# A minibinder against a DUF2203 family protein

The target was a DUF2203 family protein from Planctomycetota.

Target sequence: MAASKSALAKKYYTAAEANATLPLVRSIVRDITELAADLRERQDRLSRLRPKQRTVMSDAHHEELAQALADFERDQERLVDYERELKKLGVELKDYFTGLIDFPCLMDGREVYLCWRYGEPEVAYWHELHAGFQGRQKLKPALSKK

Starting binder sequence: SKDEILDIADRLADALADQLKGELSDEEIADRVKEAAEELKEVNPEISEEVEEYLEEIEEADSPNALWNIVLSLDIYVMQKALEILKNQ

This is the structural model for those sequences.
């Protein structure tokens, strides 16, 4: 029935608004996807640096691992900061690695998502709230021009 | 013990690797991580409050991104504790 009074007003995008915002979103998502890919690669390398049971670590090995963990933590904080910037725009990041973004949208009075993936030239798809990327449909030309 | 903490760190690293490969659902990943975190509280009670904060974040996670960030943070935390223990050798 009525929404909680404590809920903040949600921003809804038209396709035109989403596409007008896209240059900024694309720039942030590029930074996110690059950092996430780097962190994933470093995580794999970190798994090889992990001490095994019964391992005696040299001071040099200990310092190398400690530095890698500190660098990792700092860069993870940067990733969180990028995601927070997207939240200020009212868009939802769904996948760090592919750069999947949903823009809240009202279509004929019903809530849906406009869907964009990093690398696509424009916001051209939508899906039902729970359908996700796999259930997305192409916007009709009349809807995308707005 | 140090061996138990290292084993828990390995299990967290394995969960992260499996999530990236898409072999497990987010719920399955969260379940594995919760099990490892509960075991961590038993093995090292002095960090129980910190570990409980991670468990609360996992329950509140509403996306694969949020879950990945929380599990990664926990893995880093556990590895840092493991390094403190190994330094005494």
């Amino acid at each position: 029935m009525a929404a909680s009074k404590s809920a903040l007003a949600k921003k809804y995008y038209t396709a035109a608004e989403a596409n007008a915002t896209l240059p900024l979103v694309r720039s942030i998502v590029r930074d996110i996807t690059e950092l996430a890919a780097d962190l994933r690669e470093r995580q794999d390398r970190l798994s090889r640096l992990r001490p095994k049971q019964r391992t005696v670590m040299s001071d040099a090995h200990h310092e190398e691992l400690a530095q890698a963990l500190a660098d990792f933590e700092r860069d993870q904080e940067r990733l969180v900061d990028y995601e927070r910037e997207l939240k200020k725009l009212g868009v939802e990041l769904k996948d760090y690695f592919t750069g999947l973004i949903d823009f809240p949208c009202l279509m004929d009075g019903r809530e849906v998502y406009l869907c964009w993936r990093y690398g696509e030239p424009e916001v051209a798809y939508w899906h039902e709230l729970h359908a996700g990327f796999q259930g997305r449909q192409k916007l009709k030309p009349a809807l995308s021009k707005k | 013990s140090k061996d138990e903490i290292l084993d828990i760190a390995d299990r967290l690293a394995d969960a992260l690797a499996d999530q990236l490969k898409g072999e497990l659902s987010d719920e399955e990943i969260a379940d594995r991580v919760k099990e490892a975190a509960e075991e961590l509280k038993e093995v090292n009670p002095e960090i129980s409050e910190e570990v409980e904060e991670y468990l609360e974040e996992i329950e509140e996670a509403d996306s694969p991104n949020a879950l990945w960030n929380i599990v990664l943070s926990l893995d880093i935390y556990v590895m840092q504790k493991a390094l403190e223990i190994l330094k005494n050798q």

All structures and effects on binding were predicted by computer rather than measured.

## Round 1: p.Ala13Ser

Ala13, on binder helix 1, only grazed target Gln43 and Arg50. The mutation p.Ala13Ser was predicted to leave the binder about as potent as the starting design, which remained the current lead.

The new hydroxyl formed a hydrogen bond to target Gln43, while binder Trp68 lost contact with target Leu39. A single bond may have done little more than repay the cost of stripping water from the hydroxyl.

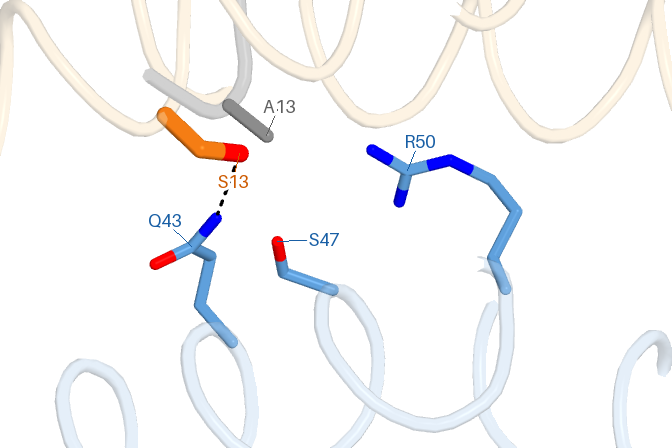
The p.Ala13Ser site, with the old side chain in gray, the new one in orange, and target Gln43, Ser47 and Arg50 in blue. In every panel, a dashed line is a polar contact in that particular model; a bond that most other predictions lack is treated as absent in the text.

## Round 2: p.Gln80Arg

Gln80, on binder helix 4, lay against target Leu69 and hydrogen-bonded to Glu73. Predicted affinity for the p.Gln80Arg variant stayed about the same, and the mutation was not kept.

Arginine formed a salt bridge with target Glu73 but left Leu69, and binder Trp68 parted from target Leu79. The gain and the losses probably offset each other.

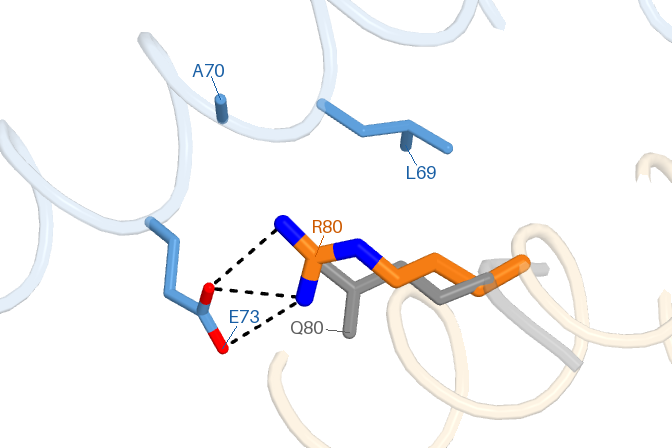
The p.Gln80Arg site beside target Leu69, Ala70 and Glu73.

## Round 3: p.Ala82Asn

Ala82, late in binder helix 4, had no consistent partner on the target. The p.Ala82Asn variant brought a gain in predicted affinity and became the current lead.

The asparagine merely brushed target Gln53, too little to explain the result. Elsewhere, binder Leu6 settled against target Arg50, Gln53 and Arg54, while binder Trp68 lost target Leu39. The benefit may have come indirectly, from a better fit to the target loop carrying Arg50.

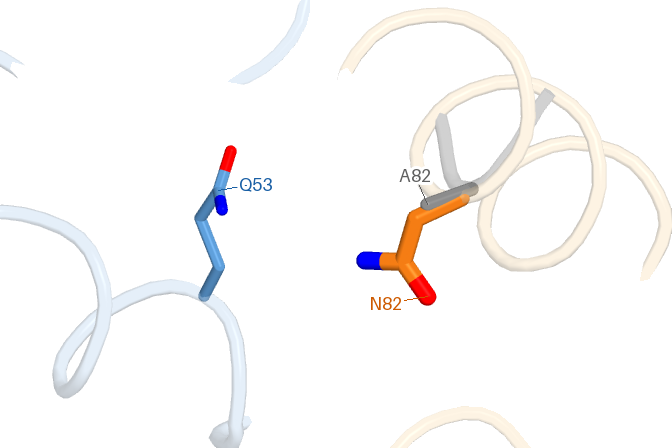
The p.Ala82Asn site beside target Gln53.

## Round 4: p.Leu72Tyr

Leu72, on binder helix 4, nestled among target Gln43, Phe72 and Gln76. Modeling suggested that, upon p.Leu72Tyr, the binder lost much of its affinity, and the current lead stood.

The binder shifted, leaving the tyrosine without a stable partner. Binder Leu6 and Ala9 came away from target Arg50, and binder Asp10 lost its salt bridge to target Arg54. A rigid, hydroxyl-tipped ring was probably too large for the space leucine had filled.

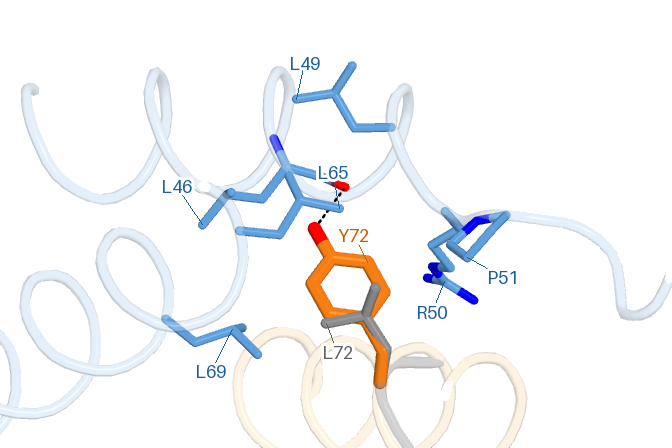
The p.Leu72Tyr site with target Leu46, Leu49, Arg50, Pro51, Leu65 and Leu69, the old binder superimposed on the new pose.

## Round 5: p.Leu6Ala

The binder was altered by p.Leu6Ala, which shortened a helix 1 side chain resting on target Arg50, Gln53 and Arg54. Its predicted grip stayed much as it was, and leucine was retained.

Alanine scarcely reached target Arg50. Salt bridges from binder Asp7 and Asp10 to target Arg54, and from binder Asp75 to target Arg50, disappeared. However, binder Leu83 and Leu86 picked up target Met57 and Pro51, respectively, which may have compensated. Bulk at position 6 appeared dispensable.

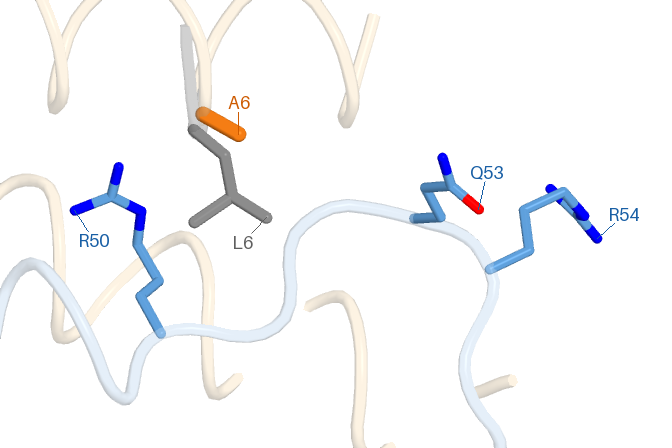
The p.Leu6Ala site beside target Arg50, Gln53 and Arg54.

## Round 6: p.Met79Ile

Met79, on binder helix 4, lay against target Arg50 and Leu69. If tested, p.Met79Ile would be expected to come out behind the current lead, and it was dropped.

Isoleucine touched the same two residues, so the contacts did not explain the decline. Its shorter, β-branched side chain may have followed the surface less closely than flexible methionine.

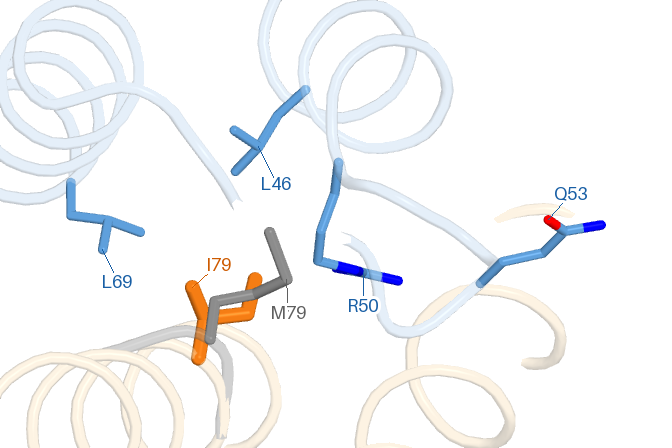
The p.Met79Ile site among target Leu46, Arg50, Gln53 and Leu69.

## Round 7: p.Asp10Ser

Asp10, on binder helix 1, formed salt bridges with target Arg50 and Arg54. The mutation p.Asp10Ser was predicted to render the binder far less potent than the current lead and was discarded.

In a shifted pose, serine only skimmed target Glu73. The bridges from binder Asp7 to target Arg54 and from binder Asp75 to target Arg50 also broke. The carboxylate had probably held helix 1 against this positively charged loop in a way that a neutral hydroxyl could not.

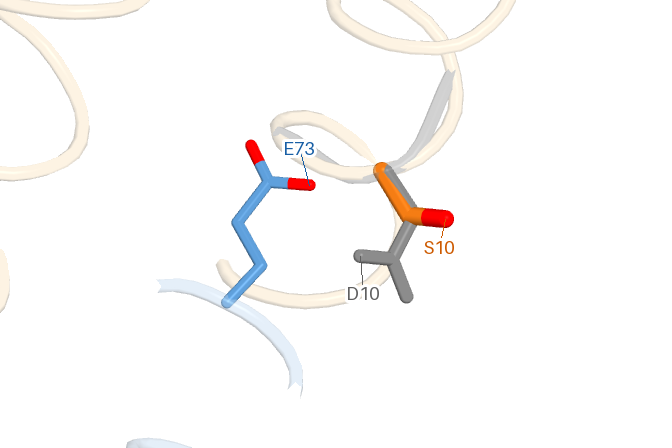
The p.Asp10Ser site with target Glu73, the old binder superimposed on the new pose.

## Round 8: p.Asn65Glu

Asn65, early in binder helix 4, hydrogen-bonded to the target backbone at Leu93 and Tyr96 and leaned on Asp95 and Tyr96. Predicted affinity for the p.Asn65Glu variant fell steeply, leaving the current lead unchanged.

The binder moved, bringing glutamate to target Val56 and His62 and pulling binder Leu6 off its loop partners. Unlike an amide, a carboxylate cannot donate hydrogen bonds to backbone carbonyls. That, with the added length and possible repulsion from target Asp95, likely disfavored the original site.

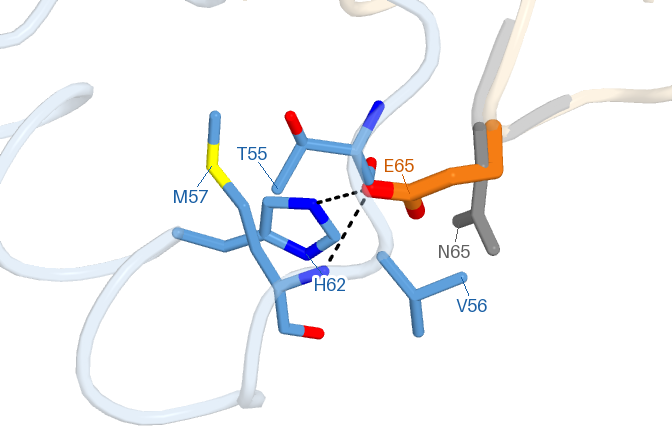
The p.Asn65Glu site with target Thr55, Val56, Met57 and His62, the old binder superimposed on the new pose.

## Round 9: p.Asp75Arg

Asp75, midway along binder helix 4, hydrogen-bonded to target Gln43 and paired with the charge of Arg50. The p.Asp75Arg variant gave a large loss in predicted affinity and was set aside.

The binder could no longer be placed reliably, so no new contacts could be assigned. A long, positive side chain plausibly repelled target Arg50 and crowded its surroundings.

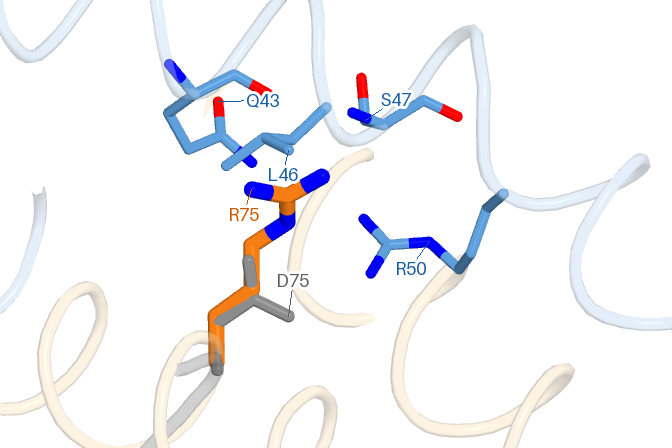
The p.Asp75Arg variant overlaid on the earlier design's pose, with target Gln43, Leu46, Ser47 and Arg50.

## Round 10: p.Leu83Arg

Leu83, toward the end of binder helix 4, sat against target His62, Leu65 and Ala66, with a backbone hydrogen bond to His62. Modeling suggested that p.Leu83Arg cost the binder a great deal of affinity, and it was not adopted.

Arginine still reached target Leu65 and Ala66 but lost His62. Binder Leu72 also left target Phe72, and binder Leu6 left target Gln53. The largely nonpolar patch probably accommodated a charged group poorly.

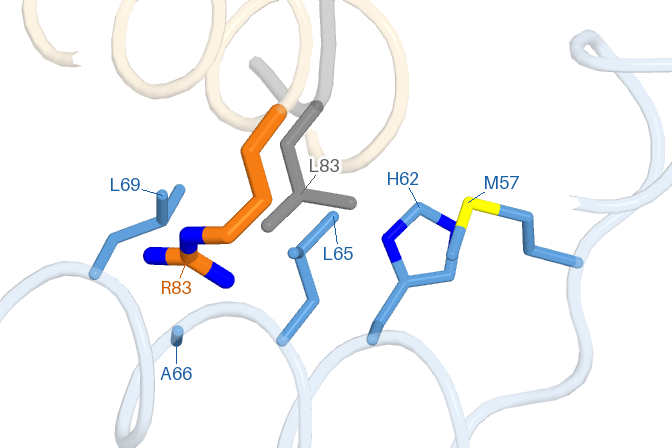
The p.Leu83Arg site among target Met57, His62, Leu65, Ala66 and Leu69.

## Round 11: p.Leu6Ser

The binder was altered by p.Leu6Ser, replacing the helix 1 leucine that rested on target Arg50, Gln53 and Arg54. Its predicted grip tightened, and this variant, which also carried Asn82, became the current lead.

Serine hydrogen-bonded to target Arg50 through both backbone and side chain. Binder Asp10 exchanged target Arg54 for Lys52, and binder Ile76 and Leu83 gained target Leu69 and Met57, respectively, although binder Asp7 and Ala9 lost contacts with the loop. Since alanine had made little difference here, the hydroxyl seemed a likelier cause than small size alone.

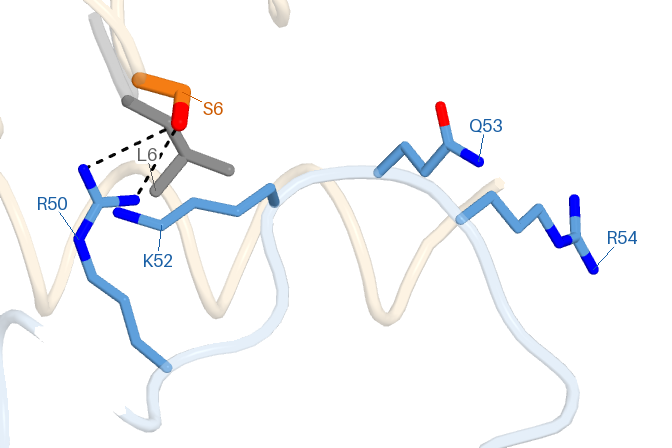
The p.Leu6Ser site beside target Arg50, Lys52, Gln53 and Arg54.

## Round 12: p.Leu83Arg

Binder Leu83 now touched target Met57 as well as His62, Leu65 and Ala66. If tested in this background, p.Leu83Arg would be expected to finish far behind the current lead, so leucine stayed.

The pose shifted, placing the arginine near the like charge of target Arg84, and binder Ser6 lost its bonds to target Arg50. Because round 10 had shown a large loss without such a shift, a poor match to leucine's nonpolar site was the more likely common cause.

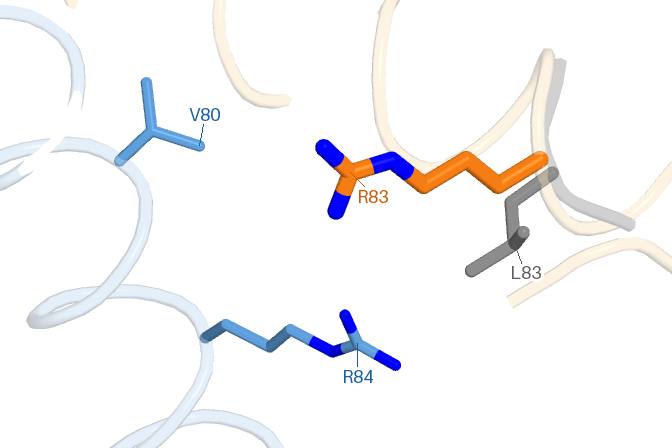
The p.Leu83Arg site with target Val80 and Arg84, the old binder superimposed on the new pose.

## Round 13: p.Leu16His

Leu16, on binder helix 1, leaned against target Gln43. The mutation p.Leu16His was predicted to make the binder much less potent than the current lead and was not carried forward.

Histidine still touched target Gln43, so the local contact did not account for the drop. Farther away, binder Ser6 lost its bonds to target Arg50 and binder Ile76 left target Leu69. The polar ring may have disturbed how the two binder helices sat on the target.

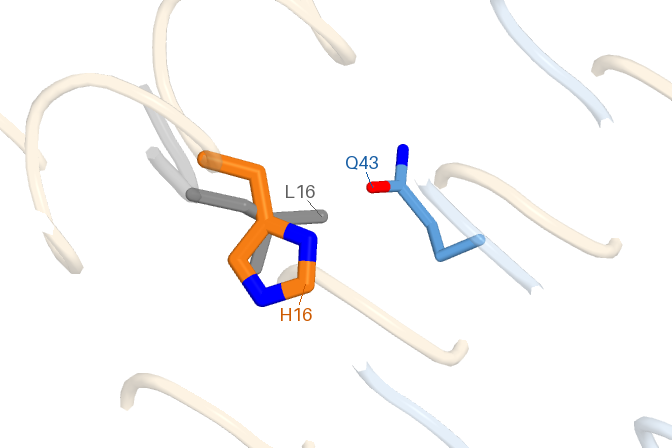
The p.Leu16His site beside target Gln43.

## Round 14: p.Leu83Thr

The mutation p.Leu83Thr put a small, uncharged residue where binder helix 4 met target Met57, His62, Leu65 and Ala66. Predicted affinity went down sharply, and the current lead was retained.

No dependable arrangement of the complex emerged. Threonine is shorter, more polar and less suited to helices than leucine. Together with the arginine variants, it suggested that this site needed nonpolar bulk, and that avoiding charge was not enough.

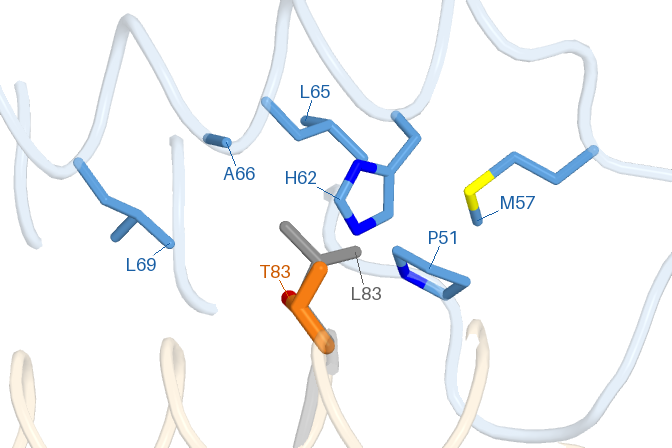
The p.Leu83Thr variant overlaid on the earlier design's pose, with target Pro51, Met57, His62, Leu65, Ala66 and Leu69.

## Round 15: p.Ala13Ser

In the current lead, Ala13 of binder helix 1 lightly touched target Gln43 and Ser47. The p.Ala13Ser variant yielded a gain in predicted affinity and became the current lead, keeping Ser6 and Asn82.

Serine hydrogen-bonded to both target residues, whereas in round 1 it had bonded only to Gln43. Binder Met79 also met target Ser47, and binder Asp10 settled against target Lys52. The intervening mutations had perhaps brought helix 1 into a position where the hydroxyl could be more fully satisfied.

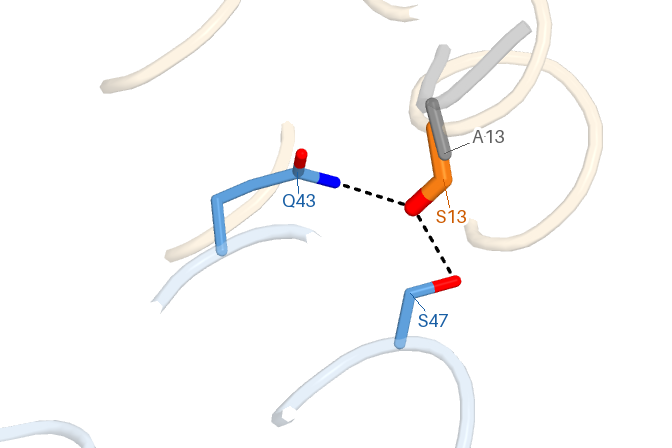
The p.Ala13Ser site beside target Gln43 and Ser47.

## Round 16: p.Leu72Val

Leu72 of binder helix 4 still lay among target Gln43, Phe72 and Gln76. Modeling suggested that, upon p.Leu72Val, the binder suffered a large loss of affinity, and the mutation was discarded.

The binder took a different pose, with valine against target Pro51, Leu65 and Leu69. Valine was probably too short for the original site, and its β-branching may have strained the helix. With tyrosine also disfavored, the site appeared selective for shape.

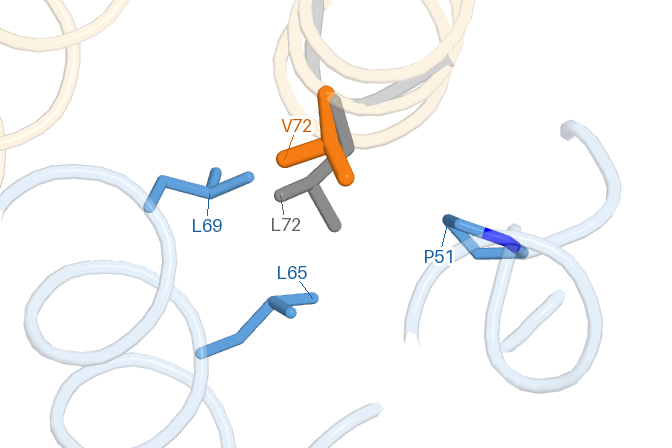
The p.Leu72Val site with target Pro51, Leu65 and Leu69, the old binder superimposed on the new pose.

## Round 17: p.Gln80Arg

Gln80 of binder helix 4 now rested on target Leu69 alone. If tested, p.Gln80Arg would be expected to come out about level with the current lead, which was left unchanged.

Arginine kept that contact without bridging to target Glu73, and binder Asn82 gained a hydrogen bond to target Arg50. As in round 2, either long polar side chain seemed to serve.

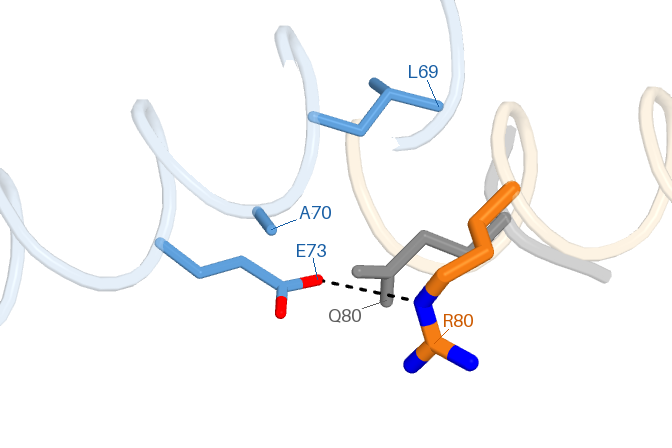
The p.Gln80Arg site beside target Leu69, Ala70 and Glu73.

## The final design

The best design was that of round 15, combining p.Leu6Ser, p.Ala13Ser and p.Ala82Asn. It was predicted to bind far better than the starting design, and its interface was modeled with confidence.

Final binder sequence: SKDEISDIADRLSDALADQLKGELSDEEIADRVKEAAEELKEVNPEISEEVEEYLEEIEEADSPNALWNIVLSLDIYVMQKNLEILKNQ

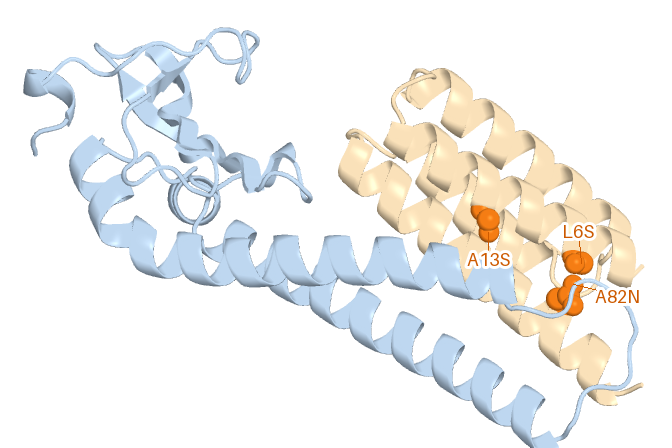
The final complex, with the target in pale blue, the binder in pale orange, and the side chains that differ from the start as orange spheres.

## What the target wanted from a binder

On binder helix 1, the predictions favored compact polar side chains: Ser6 bonding to target Arg50 and the backbone of Lys52, an acidic Asp10 pairing with both of those basic residues, and Ser13 bridging target Gln43 and Ser47. Ser13 helped only after Ser6 and Asn82 were in place, and the benefit of Asn82 seemed indirect.

On binder helix 4, they favored well-fitted nonpolar side chains: Leu72 against target Phe72, flexible Met79 against target Leu46 and Leu69, and Leu83 on the patch of target Met57, His62, Leu65 and Ala66. They also favored an amide at binder position 65, bonding to the backbone of target Tyr96, and aspartate at 75, near target Gln43 and Arg50. Binder position 80 accepted glutamine or arginine. Other binder contacts, including Leu20 and Trp68 against target Phe97, were never varied, so their requirements remained unknown.

The predictions disfavored removing the binder's negative charge at position 10, reversing it at 75, or introducing one at 65. They likewise disfavored histidine at 16, tyrosine or valine at 72, isoleucine at 79, and a charged or small polar residue at 83.